# Side-chain changes in a minibinder against a DUF4258 domain-containing protein

The target is a DUF4258 domain-containing protein, and the sequence used here may be a single domain of it. The binding site spans several strands and the helices beside them, mixing hydrophobic side chains with many basic ones.

Target sequence: MNIRLSNHALHRANDRGIRREDIELTIREAEEIIEVKFGRKAAFRQFGDKFLVVIFEEQKDEIVVVTELKVDKERLKRYGFSRI

The binder is a helical miniprotein of 88 residues.

Starting binder sequence: DNQDQQEVAYDIAVYRVDQFQGAYASGALGQRRVAVRMQRRLREALIYVREALAEVRDPRLRRKLEAVARRVRRAQREFIRKAGHLLN

Predicted complex (target, then binder):
């Protein structure tokens, strides 16, 4: 399945120094994926001492990344993941 | 402190407005299924932004949330003018 960054997600990735490869890996090899408000999903994956959280939508032929954040463990706990 | 959730609400609203603008520009709002979906997505975006505004403490983020709320409301008005007749 193809993963595409929305224009806004691409801008955020550049601003926050987040590699596209790490965003894709977070979706493909997520430690956990949960459903969040309004039909979206959130995935997380650890990268060193930080975590990447990716908010995305599943569409028929692709996954569209809406946004992503690099967070520490305390901030990660606020997303509703169970496997932290 | 829920600043991450407030930033996510902003990001989602920007994305949903961009989706609406794309559908508008391409003529896709003439399709009832697309119109129903865009109306719902704009309504949901406004709810999420308003929830974030109720809790936000950072003045810069508040200004961003207020600006995107205005963009969502403008998109809703444009939607009604262009596609409101397609909805029951």
């Amino acid at each position: 399945m193809n993963i595409r960054l929305s224009n806004h997600a691409l801008h955020r990735a550049n601003d926050r120094g987040i590699r596209r490869e790490d965003i894709e890996l977070t979706i493909r090899e997520a430690e956990e994926i949960i459903e969040v408000k309004f039909g979206r999903k959130a995935a997380f994956r650890q990268f060193g001492d930080k975590f990447l959280v990716v908010i995305f939508e599943e569409q028929k032929d692709e996954i569209v990344v809406v946004t992503e954040l690099k967070v520490d463990k305390e901030r990660l706990k606020r997303y509703g993941f169970s496997r932290i | 402190d829920n600043q991450d959730q407030q930033e996510v609400a902003y990001d989602i609203a920007v994305y949903r407005v961009d989706q609406f603008q794309g559908a508008y520009a391409s003529g896709a709002l003439g399709q009832r299924r697309v119109a129903v979906r865009m109306q719902r997505r704009l309504r949901e975006a406004l709810i999420y932004v308003r929830e974030a505004l109720a809790e936000v403490r950072d003045p810069r983020l508040r200004r961003k949330l207020e600006a995107v709320a205005r963009r969502v409301r403008r998109a809703q008005r444009e939607f009604i003018r262009k596609a409101g007749h397609l909805l029951n």

Everything said here about structure and binding comes from computation, with no experimental measurement.

The target's strands present I55, V64, V66, L69 and V71 among the polar or charged K37, R40, E57, Q59 and T67. Its helices add H8, R12, R16, R75, R78 and Y79, and its loops add S6 and F38. The starting binder lays its first helix across this surface, while its second helix meets target K37, F38 and E57. Each variant is made from, and compared with, the current lead, meaning the best design up to that point.

## V8→I

Binder V8, in the first helix, rests against target L69. Engineered into the starting design, V8→I is predicted to tighten binding greatly.

I8 keeps the contact with target L69 and also reaches I55 and Y79. Isoleucine is branched like valine but has one more carbon, which probably lets it fill this hydrophobic patch more completely. This variant becomes the current lead.

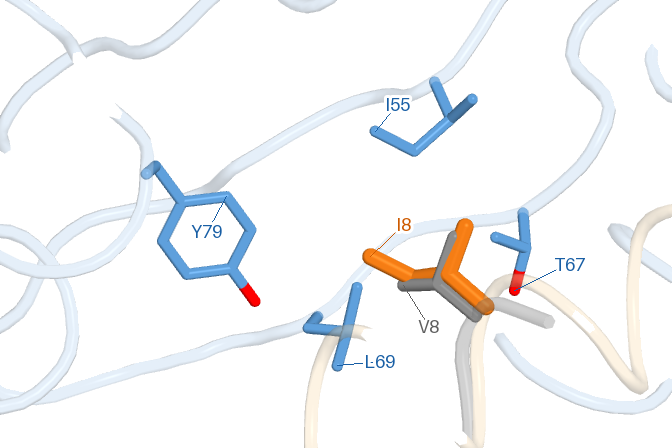
Binder V8→I beside target I55, T67, L69 and Y79, with the old side chain in gray, the new one in orange and the target's residues in blue. These views use one predicted model apiece and draw its polar contacts as dashes; the text follows the consensus of the predictions, so the two can differ.

## Q19→Y

Binder Q19, farther along the first helix, only grazes target E57 and Q59. The Q19→Y variant shows essentially unchanged predicted binding.

The tyrosine finds no lasting partner on the target, so its larger surface apparently goes unused. The current lead keeps Q19.

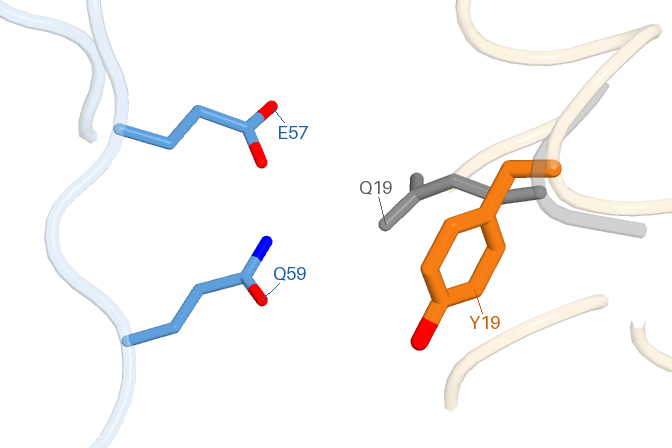
Binder Q19→Y with target E57 and Q59.

## D4→I + V14→T

Both positions lie in the binder's first helix. D4 sits against target L69 and Y79, forms a salt bridge with R75 and hydrogen-bonds to Y79, while binder V14 leans on target H8. If we introduce D4→I + V14→T, the prediction is much looser binding.

I4 lies against target V71, R75 and Y79 but cannot make the aspartate's polar bonds, and T14 still meets target H8. Elsewhere, binder E7 and D11 lose their salt bridges to target R12, and D11 loses its hydrogen bond to target H8. In exchange, binder D11 pairs with target R16, binder Q5 settles on target Y79, and binder N2 hydrogen-bonds to the backbone of target R78.

The disturbed polar network is a plausible cause, although this variant cannot divide the blame between its two changes. Neither is kept.

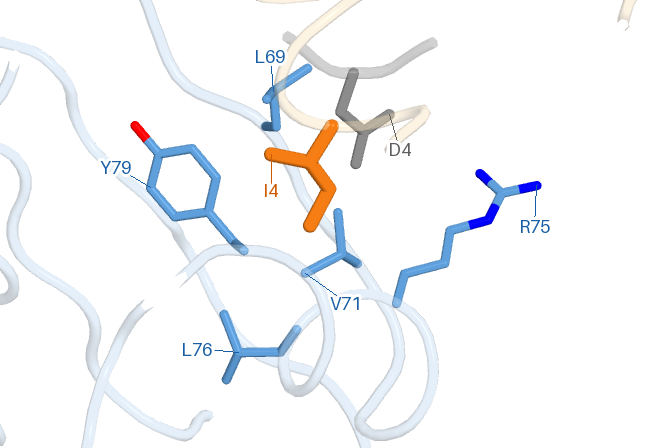
Binder D4→I with target L69, V71, R75, L76 and Y79.

## D4→Y

Here binder D4, the partner of target R75 and Y79, is changed alone. Computed against the current lead, D4→Y comes out strongly negative for binding.

The binder can no longer be placed reliably on the target, so there are no new contacts to interpret. Losing the negative charge may be responsible, perhaps together with the bulk of the ring. D4 stays.

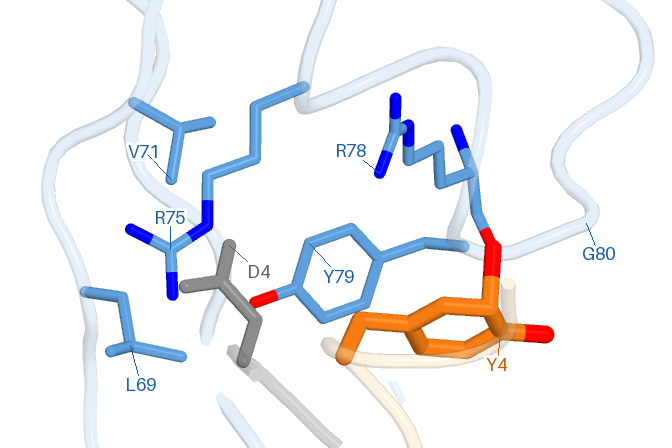
Binder D4→Y with target L69, V71, R75, R78, Y79 and G80.

## Y48→L

Binder Y48, in the second helix, lies against target K37 and F38. Our model estimates that Y48→L boosts binding.

L48 touches the same target residues, so the contacts alone do not explain the gain. Leucine may fit more comfortably there, and it generally favors helices more than tyrosine does. The current lead now carries V8→I + Y48→L.

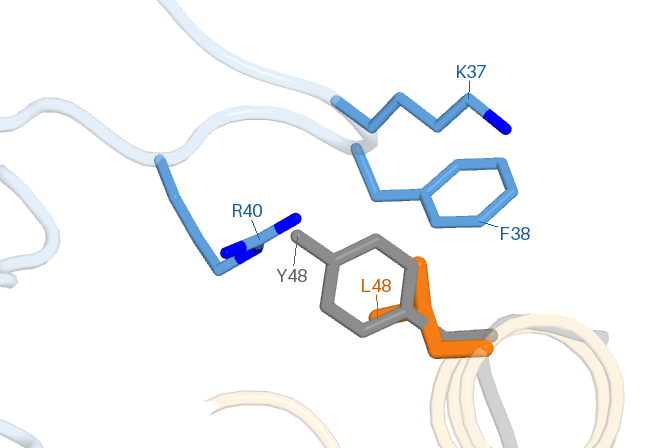
Binder Y48→L with target K37, F38 and R40.

## Y10→F

Binder Y10, in the first helix, makes only glancing contact with target H8 and R12. With Y10→F, the modelled interaction is undisturbed.

F10 brushes those residues just as lightly. The change removes only a hydroxyl group, which seems to contribute little here. Y10 is retained.

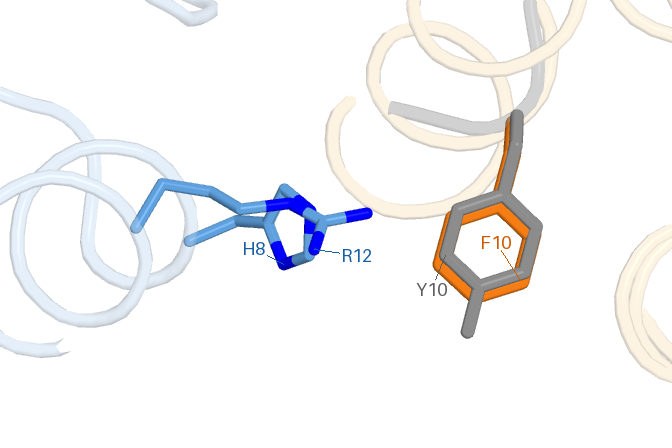
Binder Y10→F with target H8 and R12.

## Q5→A

Binder Q5, early in the first helix, just reaches target Y79. Built into the current lead, Q5→A is predicted to preserve binding.

The short alanine has no persistent contact with the target, which suggests that the glutamine's light touch is worth little. The change is not carried forward.

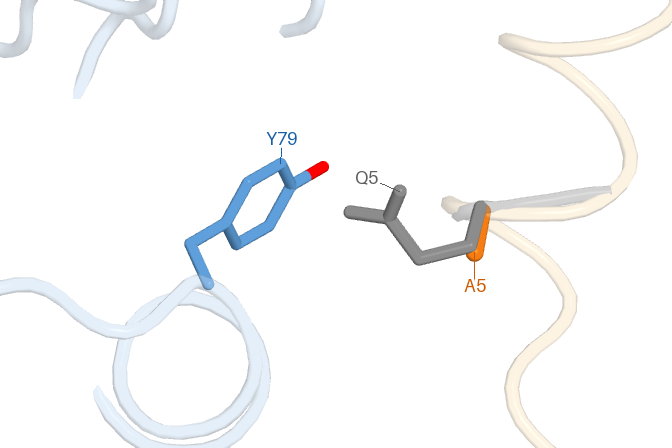
Binder Q5→A with target Y79.

## R41→K

Binder R41, in the second helix, forms a salt bridge with target E57. The R41→K variant shows about the same computed binding as the current lead.

Lysine keeps the positive charge but does not hold the bridge or any other regular contact. A salt bridge can be worth little overall, because its charged groups give up favorable interactions with water in order to pair, and that may apply here. R41 stays.

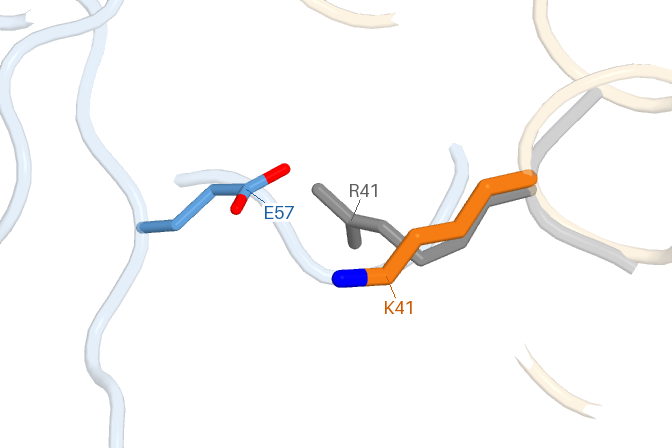
Binder R41→K with target E57.

## Q19→S

In the current lead, binder Q19 skims target Q59. If we introduce Q19→S, binding is expected to hold steady.

Serine makes no sustained contact with the target. Since a small side chain and the large tyrosine fare alike, this position probably lies outside the working interface. Q19 remains.

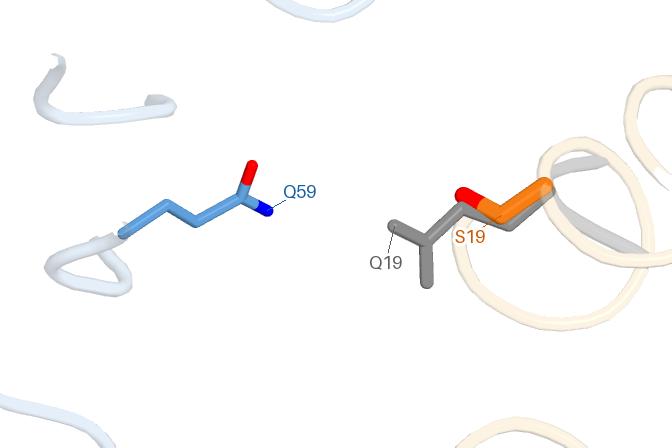
Binder Q19→S with target Q59.

## E7→D

Binder E7, in the first helix, makes a salt bridge with target R12. Compared with the current lead, E7→D gives a flat result for computed binding.

Aspartate is one carbon shorter and only brushes target R12 and R16. It still holds a negative charge near these arginines, which may be enough, or the bridge may simply matter little. The current lead keeps E7.

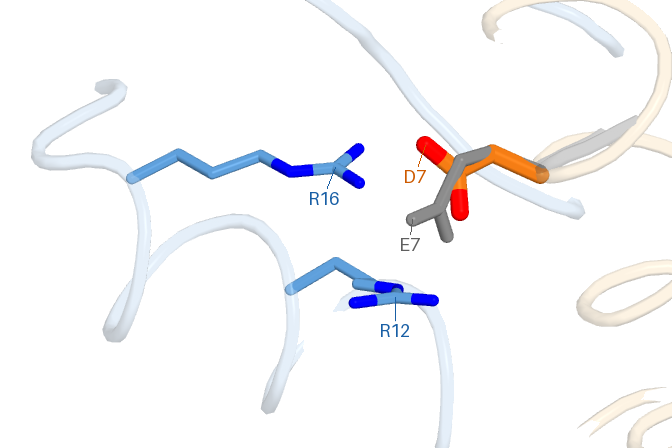
Binder E7→D with target R12 and R16.

## Q5→K

This change puts a positive charge in place of binder Q5, which lightly touches target Y79. Our model estimates that Q5→K leaves binding about where it is.

Like alanine, lysine forms no stable contact from this position. Its flexible chain can presumably stay in solvent, clear of the target's basic residues. The change is set aside.

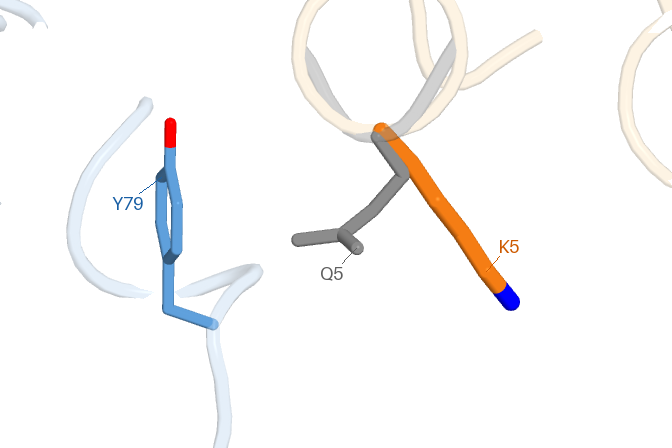
Binder Q5→K with target Y79.

## Y15→E

Binder Y15, in the first helix, spreads its ring over target S6, E57, V64 and V66. After Y15→E, the predicted interaction is about as strong as before.

E15 gives up that packing and puts a negative charge near target E57, while binder D11 gains packing against target R12. Lost packing and neighboring like charges would usually carry a cost, so the contacts do not readily explain this tolerance. Y15 is retained.

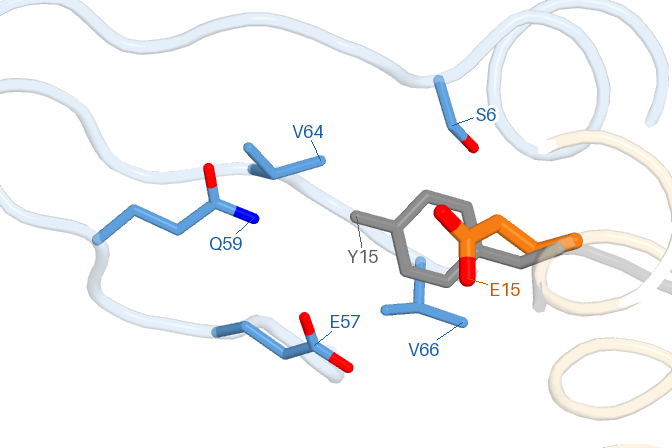
Binder Y15→E with target S6, E57, Q59, V64 and V66.

## D4→M

A flexible, nonpolar side chain replaces binder D4, which touches target L69 and makes polar bonds to R75 and Y79. Engineered into the current lead, D4→M is predicted to loosen binding.

M4 nestles against target V53, V71 and Y79, and binder Q5 gains packing with target Y79, but the aspartate's salt bridge and hydrogen bond are gone. Isoleucine, tyrosine and methionine differ in shape, yet all lack a carboxylate and all appear in weaker variants. The simplest inference is that nonpolar contact cannot substitute for those bonds. D4 stays.

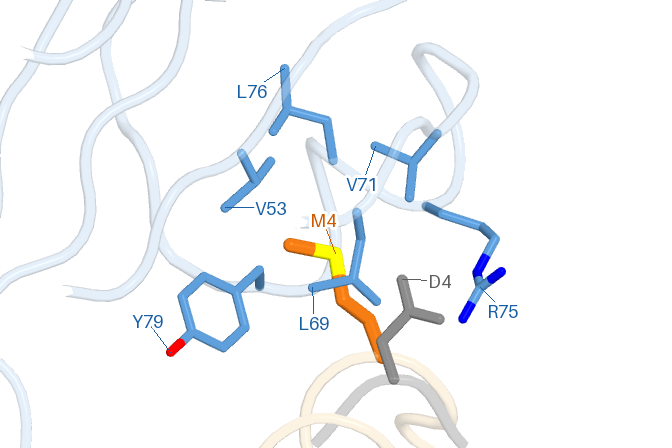
Binder D4→M with target V53, L69, V71, R75, L76 and Y79.

## R41→N

Binder R41, paired with target E57, is exchanged for a shorter, neutral residue. The R41→N variant shows no appreciable shift in predicted binding.

N41 has no regular partner on the target. Lysine preserves the charge whereas asparagine removes it, so even the charge appears dispensable here. The current lead is unchanged.

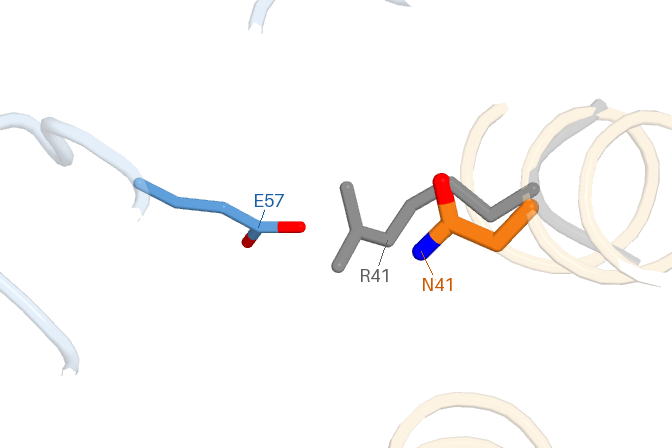
Binder R41→N with target E57.

## D11→T

Binder D11, in the first helix, fits against target H8 and T67, hydrogen-bonds to both and forms a salt bridge with R12. If we introduce D11→T, we see far looser binding in the prediction.

The binder adopts a different pose, with T11 against target V36 and F38. Threonine is uncharged and branches close to the backbone, so it probably cannot reproduce the network that holds the helix in place. Its new contacts belong to another arrangement of the complex and do not make up for the loss. D11 is kept.

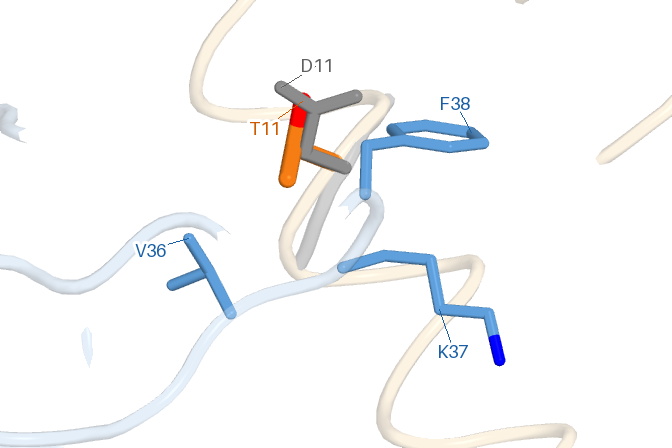
Binder D11→T with target V36, K37 and F38, the old binder laid onto the new pose.

## E44→F

Binder E44, in the second helix, rests on target F38. Computed against the current lead, E44→F is neutral for binding.

F44 also rests on target F38 and reaches nothing new. Two aromatic rings can pack well, but here the ring seems to offer no more than the glutamate's carbon chain does. E44 remains.

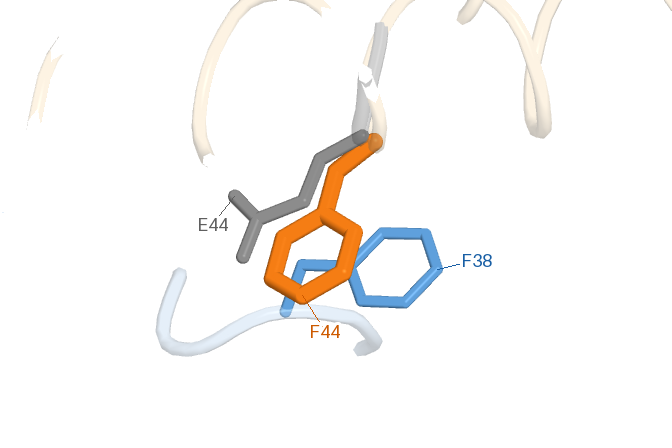
Binder E44→F with target F38.

## R41→H

Histidine takes the place of binder R41, the salt-bridge partner of target E57. Our model estimates that R41→H makes little difference to binding.

H41 does not stay in contact with the target. Lysine, asparagine and histidine all drop the bridge without an evident penalty, which strengthens the inference that it contributes little. R41 stays.

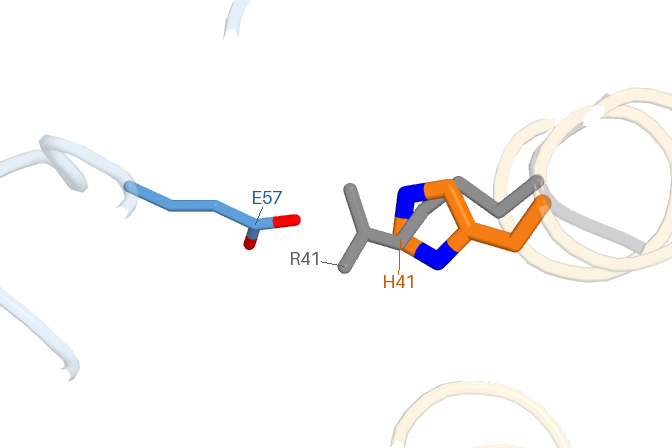
Binder R41→H with target E57.

## R16→W

The binder's own R16, in the first helix, hydrogen-bonds to the backbone of target F38 and forms a salt bridge with E57, while lying near the positive charge of target R40. With R16→W, the modelled strength of the interaction is essentially unaltered.

W16 lies against target E57 and hydrogen-bonds to it. Binder R41 loses its bridge to that glutamate, takes over the bond to the backbone of target F38 and comes close to target R40. One arginine thus partly replaces the other, and the gains and losses may cancel. The change is not adopted.

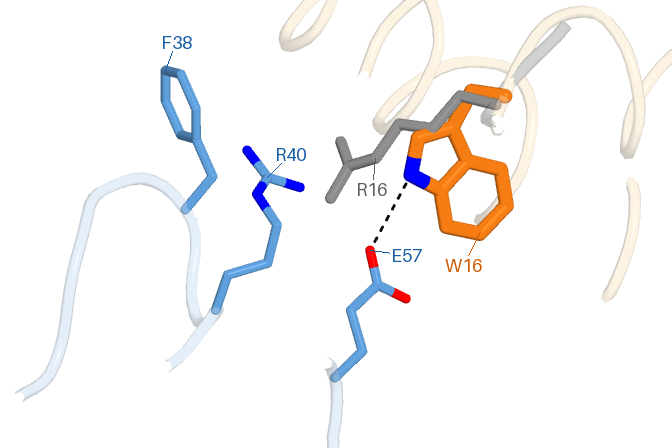
Binder R16→W with target F38, R40 and E57.

## R16→V + F79→L

Binder R16 bonds to target F38 and E57 and sits near R40, whereas binder F79, in the third helix, has no consistent contact with the target. Due to R16→V + F79→L, the predicted interaction is reinforced.

V16 only grazes target R40, and L79 likewise finds no lasting partner. Binder R41 keeps its bridge to target E57 but now lies near target R40. Removing a bulky positive side chain may ease crowding or repulsion, although the approach of binder R41 complicates that reading, and L79 could act through the binder's own packing. The contacts do not settle the cause, and neither change can be credited alone. Both are carried forward.

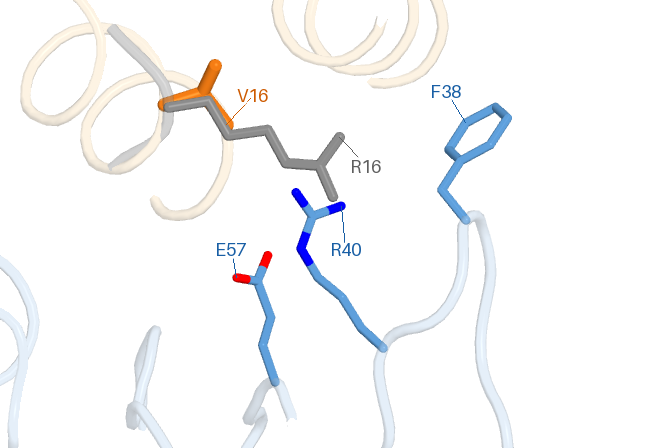
Binder R16→V with target F38, R40 and E57.

## V8→I + R16→V + Y48→L + F79→L

The best design in the series combines these four changes. It is predicted to bind far better than the starting design, and its interface is modelled with confidence.

Final binder sequence: DNQDQQEIAYDIAVYVVDQFQGAYASGALGQRRVAVRMQRRLREALILVREALAEVRDPRLRRKLEAVARRVRRAQRELIRKAGHLLN

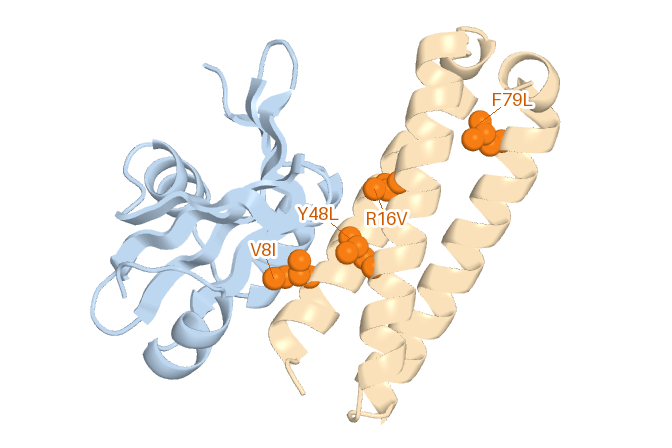
The whole final complex, with the target in pale blue, the binder in pale orange and the side chains that differ from the start as orange spheres.

## What this target wants from a binder

The predictions favor a first helix with two acidic anchors flanking a hydrophobic residue. Binder D4 engages target R75 and Y79, and binder D11 engages target H8, T67 and R12, along with target R16 in the final design. Between them, binder position 8 does much better with isoleucine than with valine, probably because it covers target I55, L69 and Y79 together.

On the second helix, the predictions prefer leucine to tyrosine at binder position 48, against target K37 and F38. They also favor valine at binder position 16 together with leucine at 79, with support only for the pair. Binder positions 5, 7, 10, 15, 19, 41 and 44 tolerate the replacements tried, even where a salt bridge or broad packing disappears, so a visible contact is not necessarily an important one.

Adding an aromatic ring at binder position 16, 19 or 44 brings no predicted benefit. The changes to avoid are those that remove the carboxylate at position 4 or 11, since every such variant is predicted to bind more weakly, even when it gains new nonpolar contacts.